# Antibody substitutions against a blue copper domain protein

The target is a blue (type 1) copper domain-containing protein from Pseudomonadota: MLFFIFHNFAKKTMKKVILFVVSLMLATSLAYAKKPHGPKAIEVKVSVGTQDGKMQFIPNNLTFKRGNYYKLVITNPSSVDHYFTSDALATHVFTRKVEVMDSKGETIAEIHGSIHDMELKPGVSVAWYFFPMTKGKNLKLYCHKKGHEAHGMVGTIDIVGSLK

The starting binder is an antibody Fv: VH: QVQLVQSGAEVKKPGASVKVSCKAFGYTFTDNFIHWVRQAPGQGLEWVGWIDPQNGNTNYAQKFQGRVTMTRDTSISTAYMELSRLRSDDTAVYYCARGDITYSLFDIWGQGTMVTVSS VL: DIQMTQSPSSVSASVGDRVTIACRASESLNNLLNWYQQRPGKAPQLLIYAASTLQSGVPSRFSGSGSGTDFTLTINSLQPEDFATYYCQQGLTLFLTFGGGTKLEIK

Modelled complex:
Amino acid sequence: MLFFIFHNFAKKTMKKVILFVVSLMLATSLAYAKKPHGPKAIEVKVSVGTQDGKMQFIPNNLTFKRGNYYKLVITNPSSVDHYFTSDALATHVFTRKVEVMDSKGETIAEIHGSIHDMELKPGVSVAWYFFPMTKGKNLKLYCHKKGHEAHGMVGTIDIVGSLK
Amino acid sequence: QVQLVQSGAEVKKPGASVKVSCKAFGYTFTDNFIHWVRQAPGQGLEWVGWIDPQNGNTNYAQKFQGRVTMTRDTSISTAYMELSRLRSDDTAVYYCARGDITYSLFDIWGQGTMVTVSS
Amino acid sequence: DIQMTQSPSSVSASVGDRVTIACRASESLNNLLNWYQQRPGKAPQLLIYAASTLQSGVPSRFSGSGSGTDFTLTINSLQPEDFATYYCQQGLTLFLTFGGGTKLEIK
């Protein structure tokens, strides 16, 4: 009696574990396919402005977990200059590097050191590689180009100890 | 006195080009975008594009891509709009306007320049 | 592109009347909507900005309201100089667009 109950429970649990593991492996495989070189970094994308010219961050809320390694890709798809400015993010992370990329996605400069403020010309992308070190909520993100913050170009950054 | 003064009326044949000027007075020319807005006879307002006089960057309505060129000469506080390959439905009054970026509005308008395209 | 729909396209009214003009956007503008008045043969003039703020020198009989996608311009106690065409304009994107206009005519 007890052996048959345990056997059926184990079979059902094994099917659910196998399905969960396959789903998790598929998700992690897609993440790895987006990283051609070097250490395992989690890619997060944000735009400064939009192609149709909204003065916004997309998304306007970013969440990072302490202990993860991130590649934050910041792109200006608009026809005006925009800043990615966050003193609080800069002081809450350890920056490995910032890569500057041309319109074809090729790295044209590499910067080592802490970065508080970046101005992106139209069509420019940068990749900011960092480790979040200090927790924080509602860390300020804004564009300090004249008029842009008042137009609503603001965002928030959360650094958490675990995923939300 | 803050004002924008435009060049005089133009009569053009189909296939020609026209260049309209807009001279700024009474403010720092490089502080504001200059927008161009047209109005065909009896019709509404149609945005053509803008230029940032500080750096020369432009943005054009899709309808005018490839036919319009906006330039400026900061030494004389003047913006220009050139429209090429003119056709009869380009007949309109062309306005320049000073843009305020905070609310994306036009607070000062030029007097308008009539461009007539006829055979 | 953001589509701006103005209604009515024309309205006939008498001096002293109250008139309301509507403007609808294809997506939320928050409060980034501006109103212009254009008298016959003249350049447009800024009337109201940020949905409800009167431009300096604009009479208090003009008012704007709304947010998001639906906006109104109201003229209380019409005066002879108010017979003009009125345009709304979205300020959310760098590809600016106008409403089709509302012609206000004397009855």
């Amino acid at each position: 009696m007890l052996f048959f109950i345990f056997h059926n429970f184990a079979k059902k649990t094994m099917k659910k574990v196998i399905l969960f593991v396959v789903s998790l492996m598929l998700a992690t495989s897609l993440a790895y396919a987006k990283k051609p070189h070097g250490p395992k970094a989690i890619e997060v994308k944000v735009s400064v402005g939009t192609q149709d010219g909204k003065m916004q961050f997309i998304p306007n809320n970013l969440t990072f977990k302490r202990g993860n390694y991130y590649k934050l890709v910041i792109t200006n798809p608009s026809s005006v200059d925009h800043y990615f400015t966050s003193d609080a993010l800069a002081t809450h992370v350890f920056t490995r590097k910032v890569e500057v990329m041309d319109s074809k996605g090729e790295t044209i400069a590499e910067i080592h050191g802490s970065i508080h403020d970046m101005e992106l010309k139209p069509g420019v992308s940068v990749a900011w590689y960092f480790f979040p070190m200090t927790k924080g909520k509602n860390l300020k993100l804004y564009c300090h180009k004249k008029g842009h913050e008042a137009h609503g170009m603001v965002g928030t950054i959360d650094i958490v100890g675990s995923l939300k | 006195q803050v004002q924008l003064v435009q060049s005089g009326a133009e009569v053009k044949k189909p296939g020609a080009s026209v260049k309209v000027s807009c001279k700024a007075f009474g403010y720092t020319f490089t502080d504001n975008f200059i927008h161009w807005v047209r109005q065909a006879p009896g019709q509404g307002l149609e945005w053509v594009g803008w230029i940032d006089p500080q750096n020369g960057n432009t943005n054009y309505a899709q309808k005018f891509q490839g036919r319009v060129t906006m330039t400026r000469d900061t030494s004389i506080s003047t913006a220009y709009m050139e429209l090429s390959r003119l056709r009869s439905d380009d007949t309109a009054v062309y306005y320049c306007a000073r843009g305020d970026i905070t609310y994306s509005l036009f607070d000062i308008w030029g007097q308008g320049t009539m461009v007539t395209v006829s055979s | 592109d953001i589509q701006m729909t103005q209604s009515p396209s024309s309205v006939s009214a008498s001096v002293g009347d109250r008139v309301t003009i509507a403007c609808r956007a294809s997506e939320s503008l928050n409060n980034l909507l501006n109103w212009y008045q254009q008298r016959p043969g003249k350049a447009p003039q800024l009337l109201i900005y940020a949905a409800s703020t009167l431009q300096s020198g604009v009479p208090s009989r003009f008012s704007g309201s709304g947010s998001g996608t639906d906006f109104t311009l109201t003229i209380n106690s019409l005066q002879p100089e108010d017979f003009a065409t009125y345009y709304c304009q979205q300020g959310l994107t760098l590809f600016l667009t106008f409403g089709g206009g509302t012609k206000l005519e004397i009855k």

The site comprises target loop residues Gln51 to Gln56, Ser79 to Asp81, Lys146 and Gly147, together with helical His148, Ala150 and His151. Binder residues are marked HC (heavy chain) or LC (light chain), and unmarked residues belong to the target. Numbering is sequential along each chain.

All structures here are predicted, and every binding outcome is calculated from them, not measured. Each candidate is compared with the parent sequence, the best design up to that point.

## CDR-L3 and the Asp52 loop

Problem: LC Thr93 rests against Asp52 and Lys54. How does LC T93S fare?

Solution: Predicted affinity decreases, and the parent sequence stays. The candidate has no reliable pose, so a loss of packing from the missing methyl group is only a possibility.

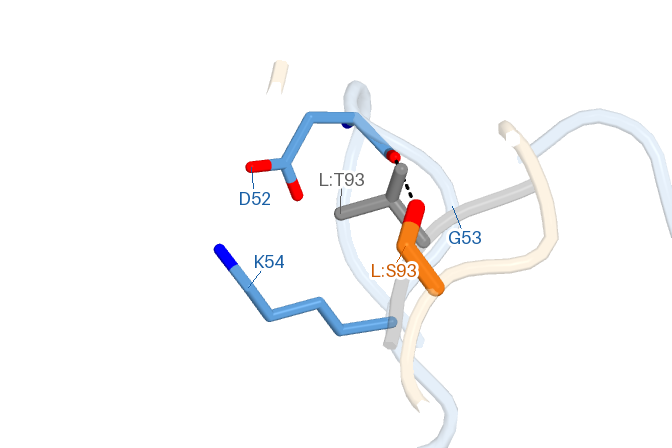
LC T93S beside Asp52, Gly53 and Lys54, with the old side chain gray, the new one orange and target residues blue. Only one of the repeated predictions is pictured each time, with dashes for its possible hydrogen bonds; the text goes by what most predictions agree on, which may be fewer bonds.

Problem: LC Leu94 forms backbone hydrogen bonds with Asp52 and Gly53 and packs against Gly53 and Val80. What follows from LC L94A?

Solution: The candidate ranks lower, and leucine is kept. Its binding geometry is uncertain. Alanine offers the same backbone groups, which suggests that the leucine side chain itself contributes.

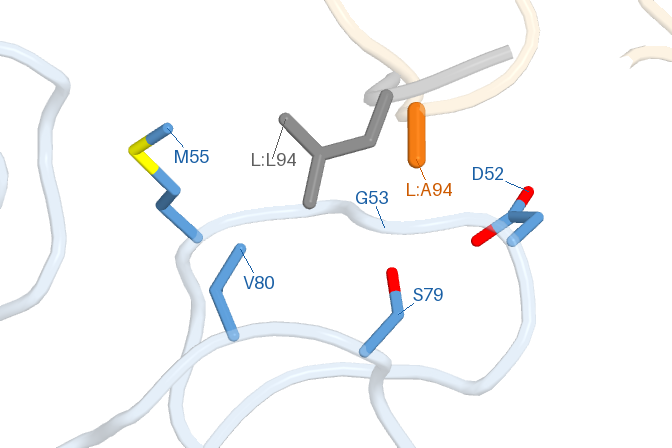
LC L94A, overlaid on the parent pose, near Gly53, Met55 and Val80.

## CDR-H3 at Met55

Problem: HC Ile101 lies against Met55. What is the effect of HC I101F?

Solution: Predicted binding is weaker, so isoleucine remains. No dependable contacts emerge, but a rigid aromatic ring may fit poorly in the space isoleucine occupies.

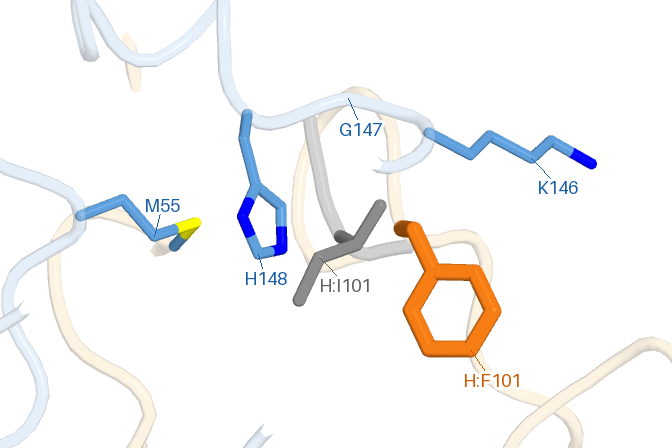
HC I101F with Met55, Lys146, Gly147 and His148.

## CDR-L3 around Asp52 and Gly53

Problem: LC Phe95 contacts Asp52. Where does LC F95L rank?

Solution: It ranks higher and becomes the parent sequence. LC Leu95 still touches Asp52, while HC Thr102 gains packing with Ala150 and LC Leu94 with Met55. The smaller side chain may let both loops settle closer to the target.

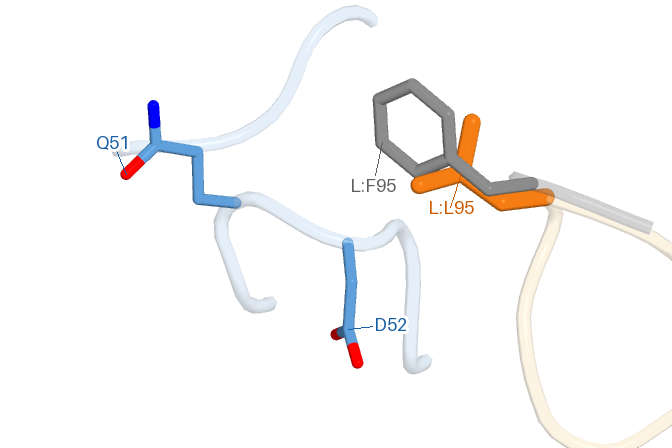
LC F95L beside Gln51 and Asp52.

Problem: LC Leu95 now sits against Asp52. What does LC L95Y do?

Solution: The calculation disfavors it, and leucine stays. Tyrosine keeps the Asp52 contact, but HC Thr102 loses Ala150 and LC Leu94 loses its backbone hydrogen bond to Asp52. Taken with phenylalanine, this suggests that a ring here disturbs how the antibody sits.

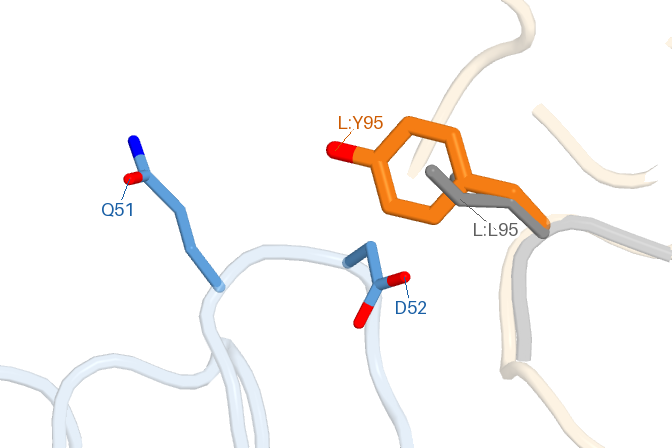
LC L95Y beside Gln51 and Asp52.

Problem: LC Leu94 touches Gly53, Met55 and Val80, with backbone bonds to Asp52 and Gly53. How does LC L94S compare?

Solution: It scores far below the parent sequence and is dropped. The complex cannot be placed with confidence. Like alanine, serine is probably too short to cover the nonpolar patch formed by Met55 and Val80, and it is polar as well.

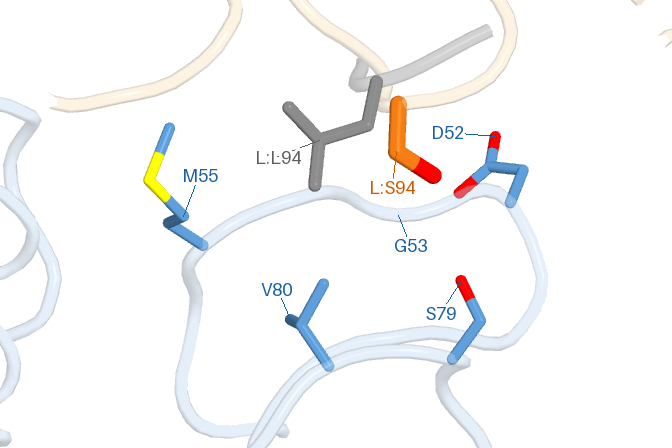
LC L94S with Asp52, Gly53, Met55 and Val80.

Problem: LC Thr93 still packs against Asp52 and Lys54. What happens with LC T93E?

Solution: Predicted affinity decreases sharply, and the substitution is discarded. There is no trustworthy pose to inspect. Glutamate could in principle pair with Lys54, but repulsion from Asp52 or its extra length may outweigh that.

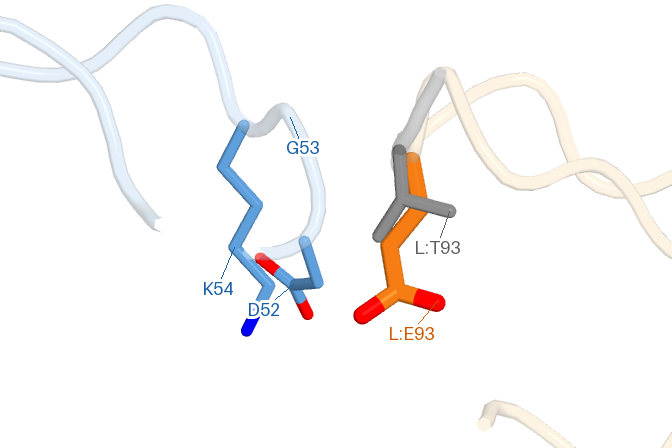
LC T93E, overlaid on the parent pose, near Asp52, Gly53 and Lys54.

Problem: LC T93S replaces that same threonine beside Asp52 and Lys54, this time with LC Leu95 present. What is the result?

Solution: Predicted binding is stronger, and serine is carried forward. It hydrogen-bonds to the Asp52 backbone, while LC Leu94 loses its own bond to Asp52 and its Val80 contact. The same substitution ranked lower alongside LC Phe95, so its effect depends on that neighbor. Perhaps leucine lets the loop bring the serine within bonding reach.

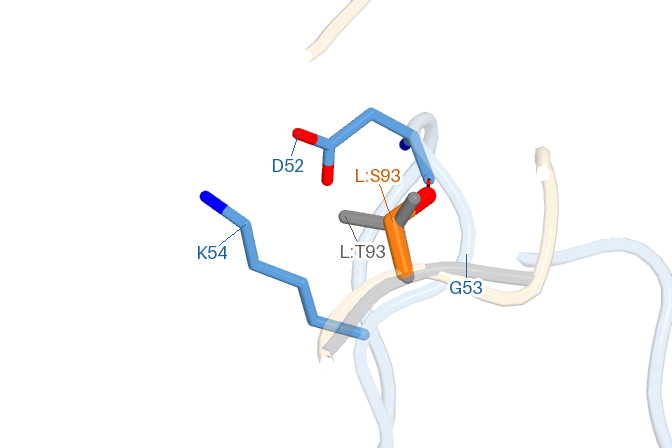
LC T93S with Asp52, Gly53 and Lys54.

## CDR-H3 at His151

Problem: HC Ser104 hydrogen-bonds to His151. How does HC S104L change the prediction?

Solution: Predicted affinity increases, and the substitution joins the parent sequence. Leucine packs against both Met55 and His151. A backbone hydrogen bond to His151 appears at HC Thr102, and one at LC Gly91 disappears. The added nonpolar contact plausibly more than repays the loss of the serine bond.

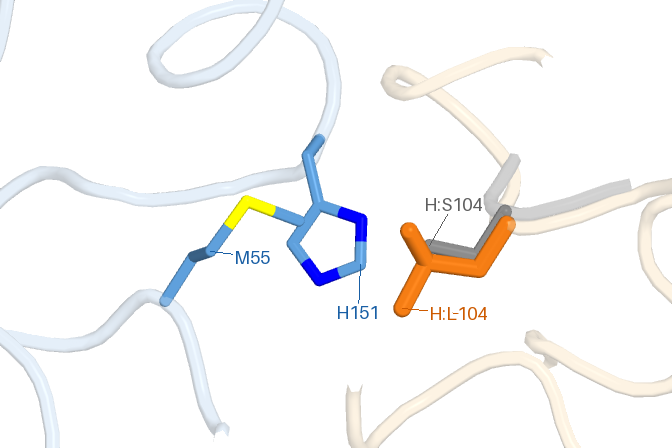
HC S104L with Met55 and His151.

## CDR-L3 next to Gln51 and Asp52

Problem: LC Leu95 leans on Asp52. What comes of LC L95D?

Solution: The candidate ranks far lower, so leucine is retained. Its pose is unreliable, but placing a carboxylate beside Asp52 probably introduces repulsion while removing packing surface.

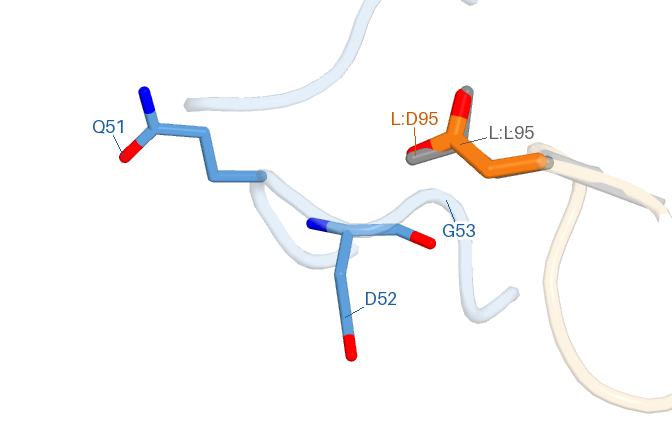
LC L95D, overlaid on the parent pose, near Gln51, Asp52 and Gly53.

## CDR-H1 at Lys146

Problem: HC Asp31 only grazes Lys146. How does HC D31P rank?

Solution: It scores below the parent sequence and is not kept. Proline also just brushes Lys146, and HC Ile101 gains a backbone hydrogen bond to His151. These contacts do not explain the decline.

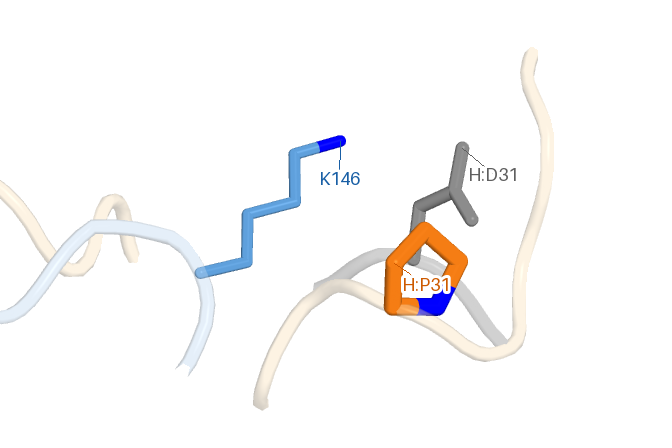
HC D31P beside Lys146.

Problem: HC D31Y puts a large aromatic residue where HC Asp31 skims Lys146. What is the outcome?

Solution: Predicted binding is weaker, and aspartate stays. Tyrosine makes the same marginal contact. Both replacements remove a negative charge, so a longer-range attraction to Lys146 is one possible explanation.

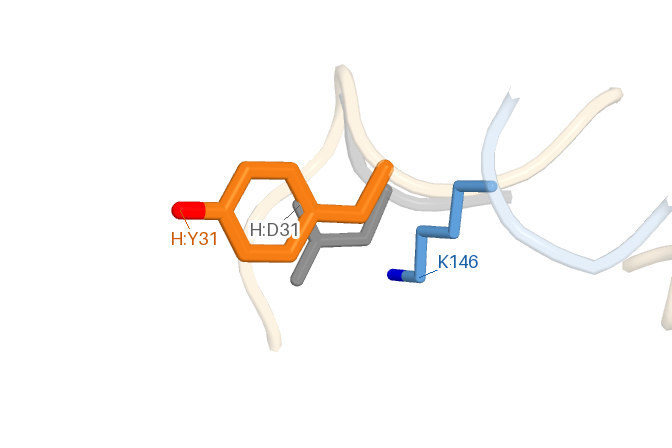
HC D31Y beside Lys146.

## CDR-H3 between Met55 and His151

Problem: HC Leu104 contacts Met55 and His151. What does HC L104F bring?

Solution: The calculation strongly disfavors it, leaving leucine in place. No reliable structure shows why, though the ring may be too broad for this space.

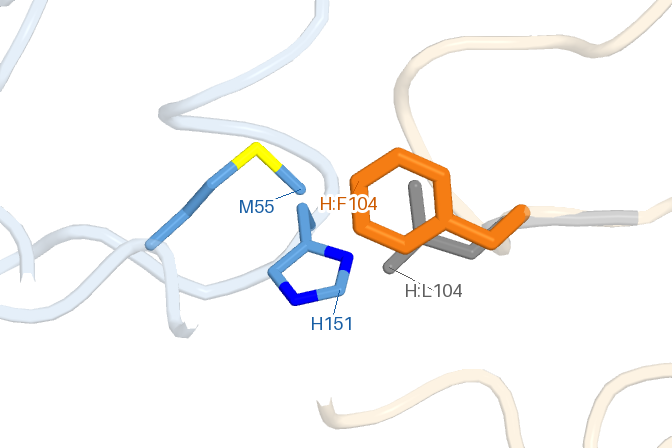
HC L104F, overlaid on the parent pose, with Met55 and His151.

## CDR-L3 and the Asp52 backbone

Problem: LC Ser93 hydrogen-bonds to the backbone of Asp52. How does LC S93G fare?

Solution: Predicted binding is much weaker, and serine remains. The pose is uncertain, but glycine lacks the hydroxyl and may also make the loop too flexible.

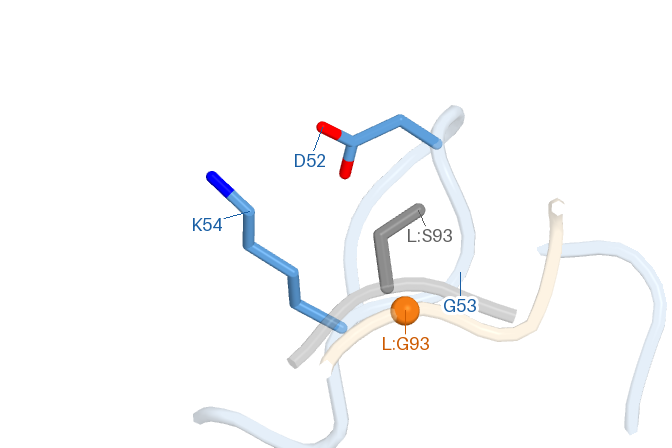
LC S93G with Asp52, Gly53 and Lys54.

## The whole interface

The best design carries LC F95L, LC T93S and HC S104L. It ranks far higher than the start, and its interface is predicted with confidence.

Its sequence is: VH: QVQLVQSGAEVKKPGASVKVSCKAFGYTFTDNFIHWVRQAPGQGLEWVGWIDPQNGNTNYAQKFQGRVTMTRDTSISTAYMELSRLRSDDTAVYYCARGDITYLLFDIWGQGTMVTVSS VL: DIQMTQSPSSVSASVGDRVTIACRASESLNNLLNWYQQRPGKAPQLLIYAASTLQSGVPSRFSGSGSGTDFTLTINSLQPEDFATYYCQQGLSLLLTFGGGTKLEIK

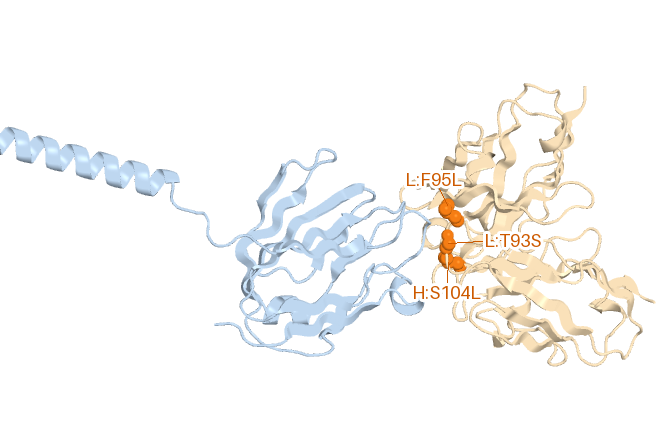
The final complex, with the target pale blue, the binder pale orange and side chains that differ from the start as orange spheres.

The predictions favor a binder that holds the Asp52 to Met55 loop with CDR-L3. LC Ser93 supplies a small hydrogen-bonding side chain, preferred over threonine when LC Leu95 provides aliphatic packing against Asp52. LC Leu94 bonds to the Gly53 backbone and, in the final model, covers both Met55 and Val80. In CDR-H3, the predictions favor branched aliphatic residues, with HC Ile101 against Met55 and Gly147 and HC Leu104 bridging Met55 and His151.

Other modelled contacts, untested by substitution, include the salt bridge from LC Glu27 to Lys54, HC Trp50 on Ser79 and Val80, and HC Thr102 at Ala150 and His151.

The calculation disfavors the aromatic residues tried at LC 95, HC 101 and HC 104, acidic residues at LC 93 and LC 95, short side chains at LC 94, and glycine at LC 93. At the rim, it prefers HC Asp31 to proline or tyrosine.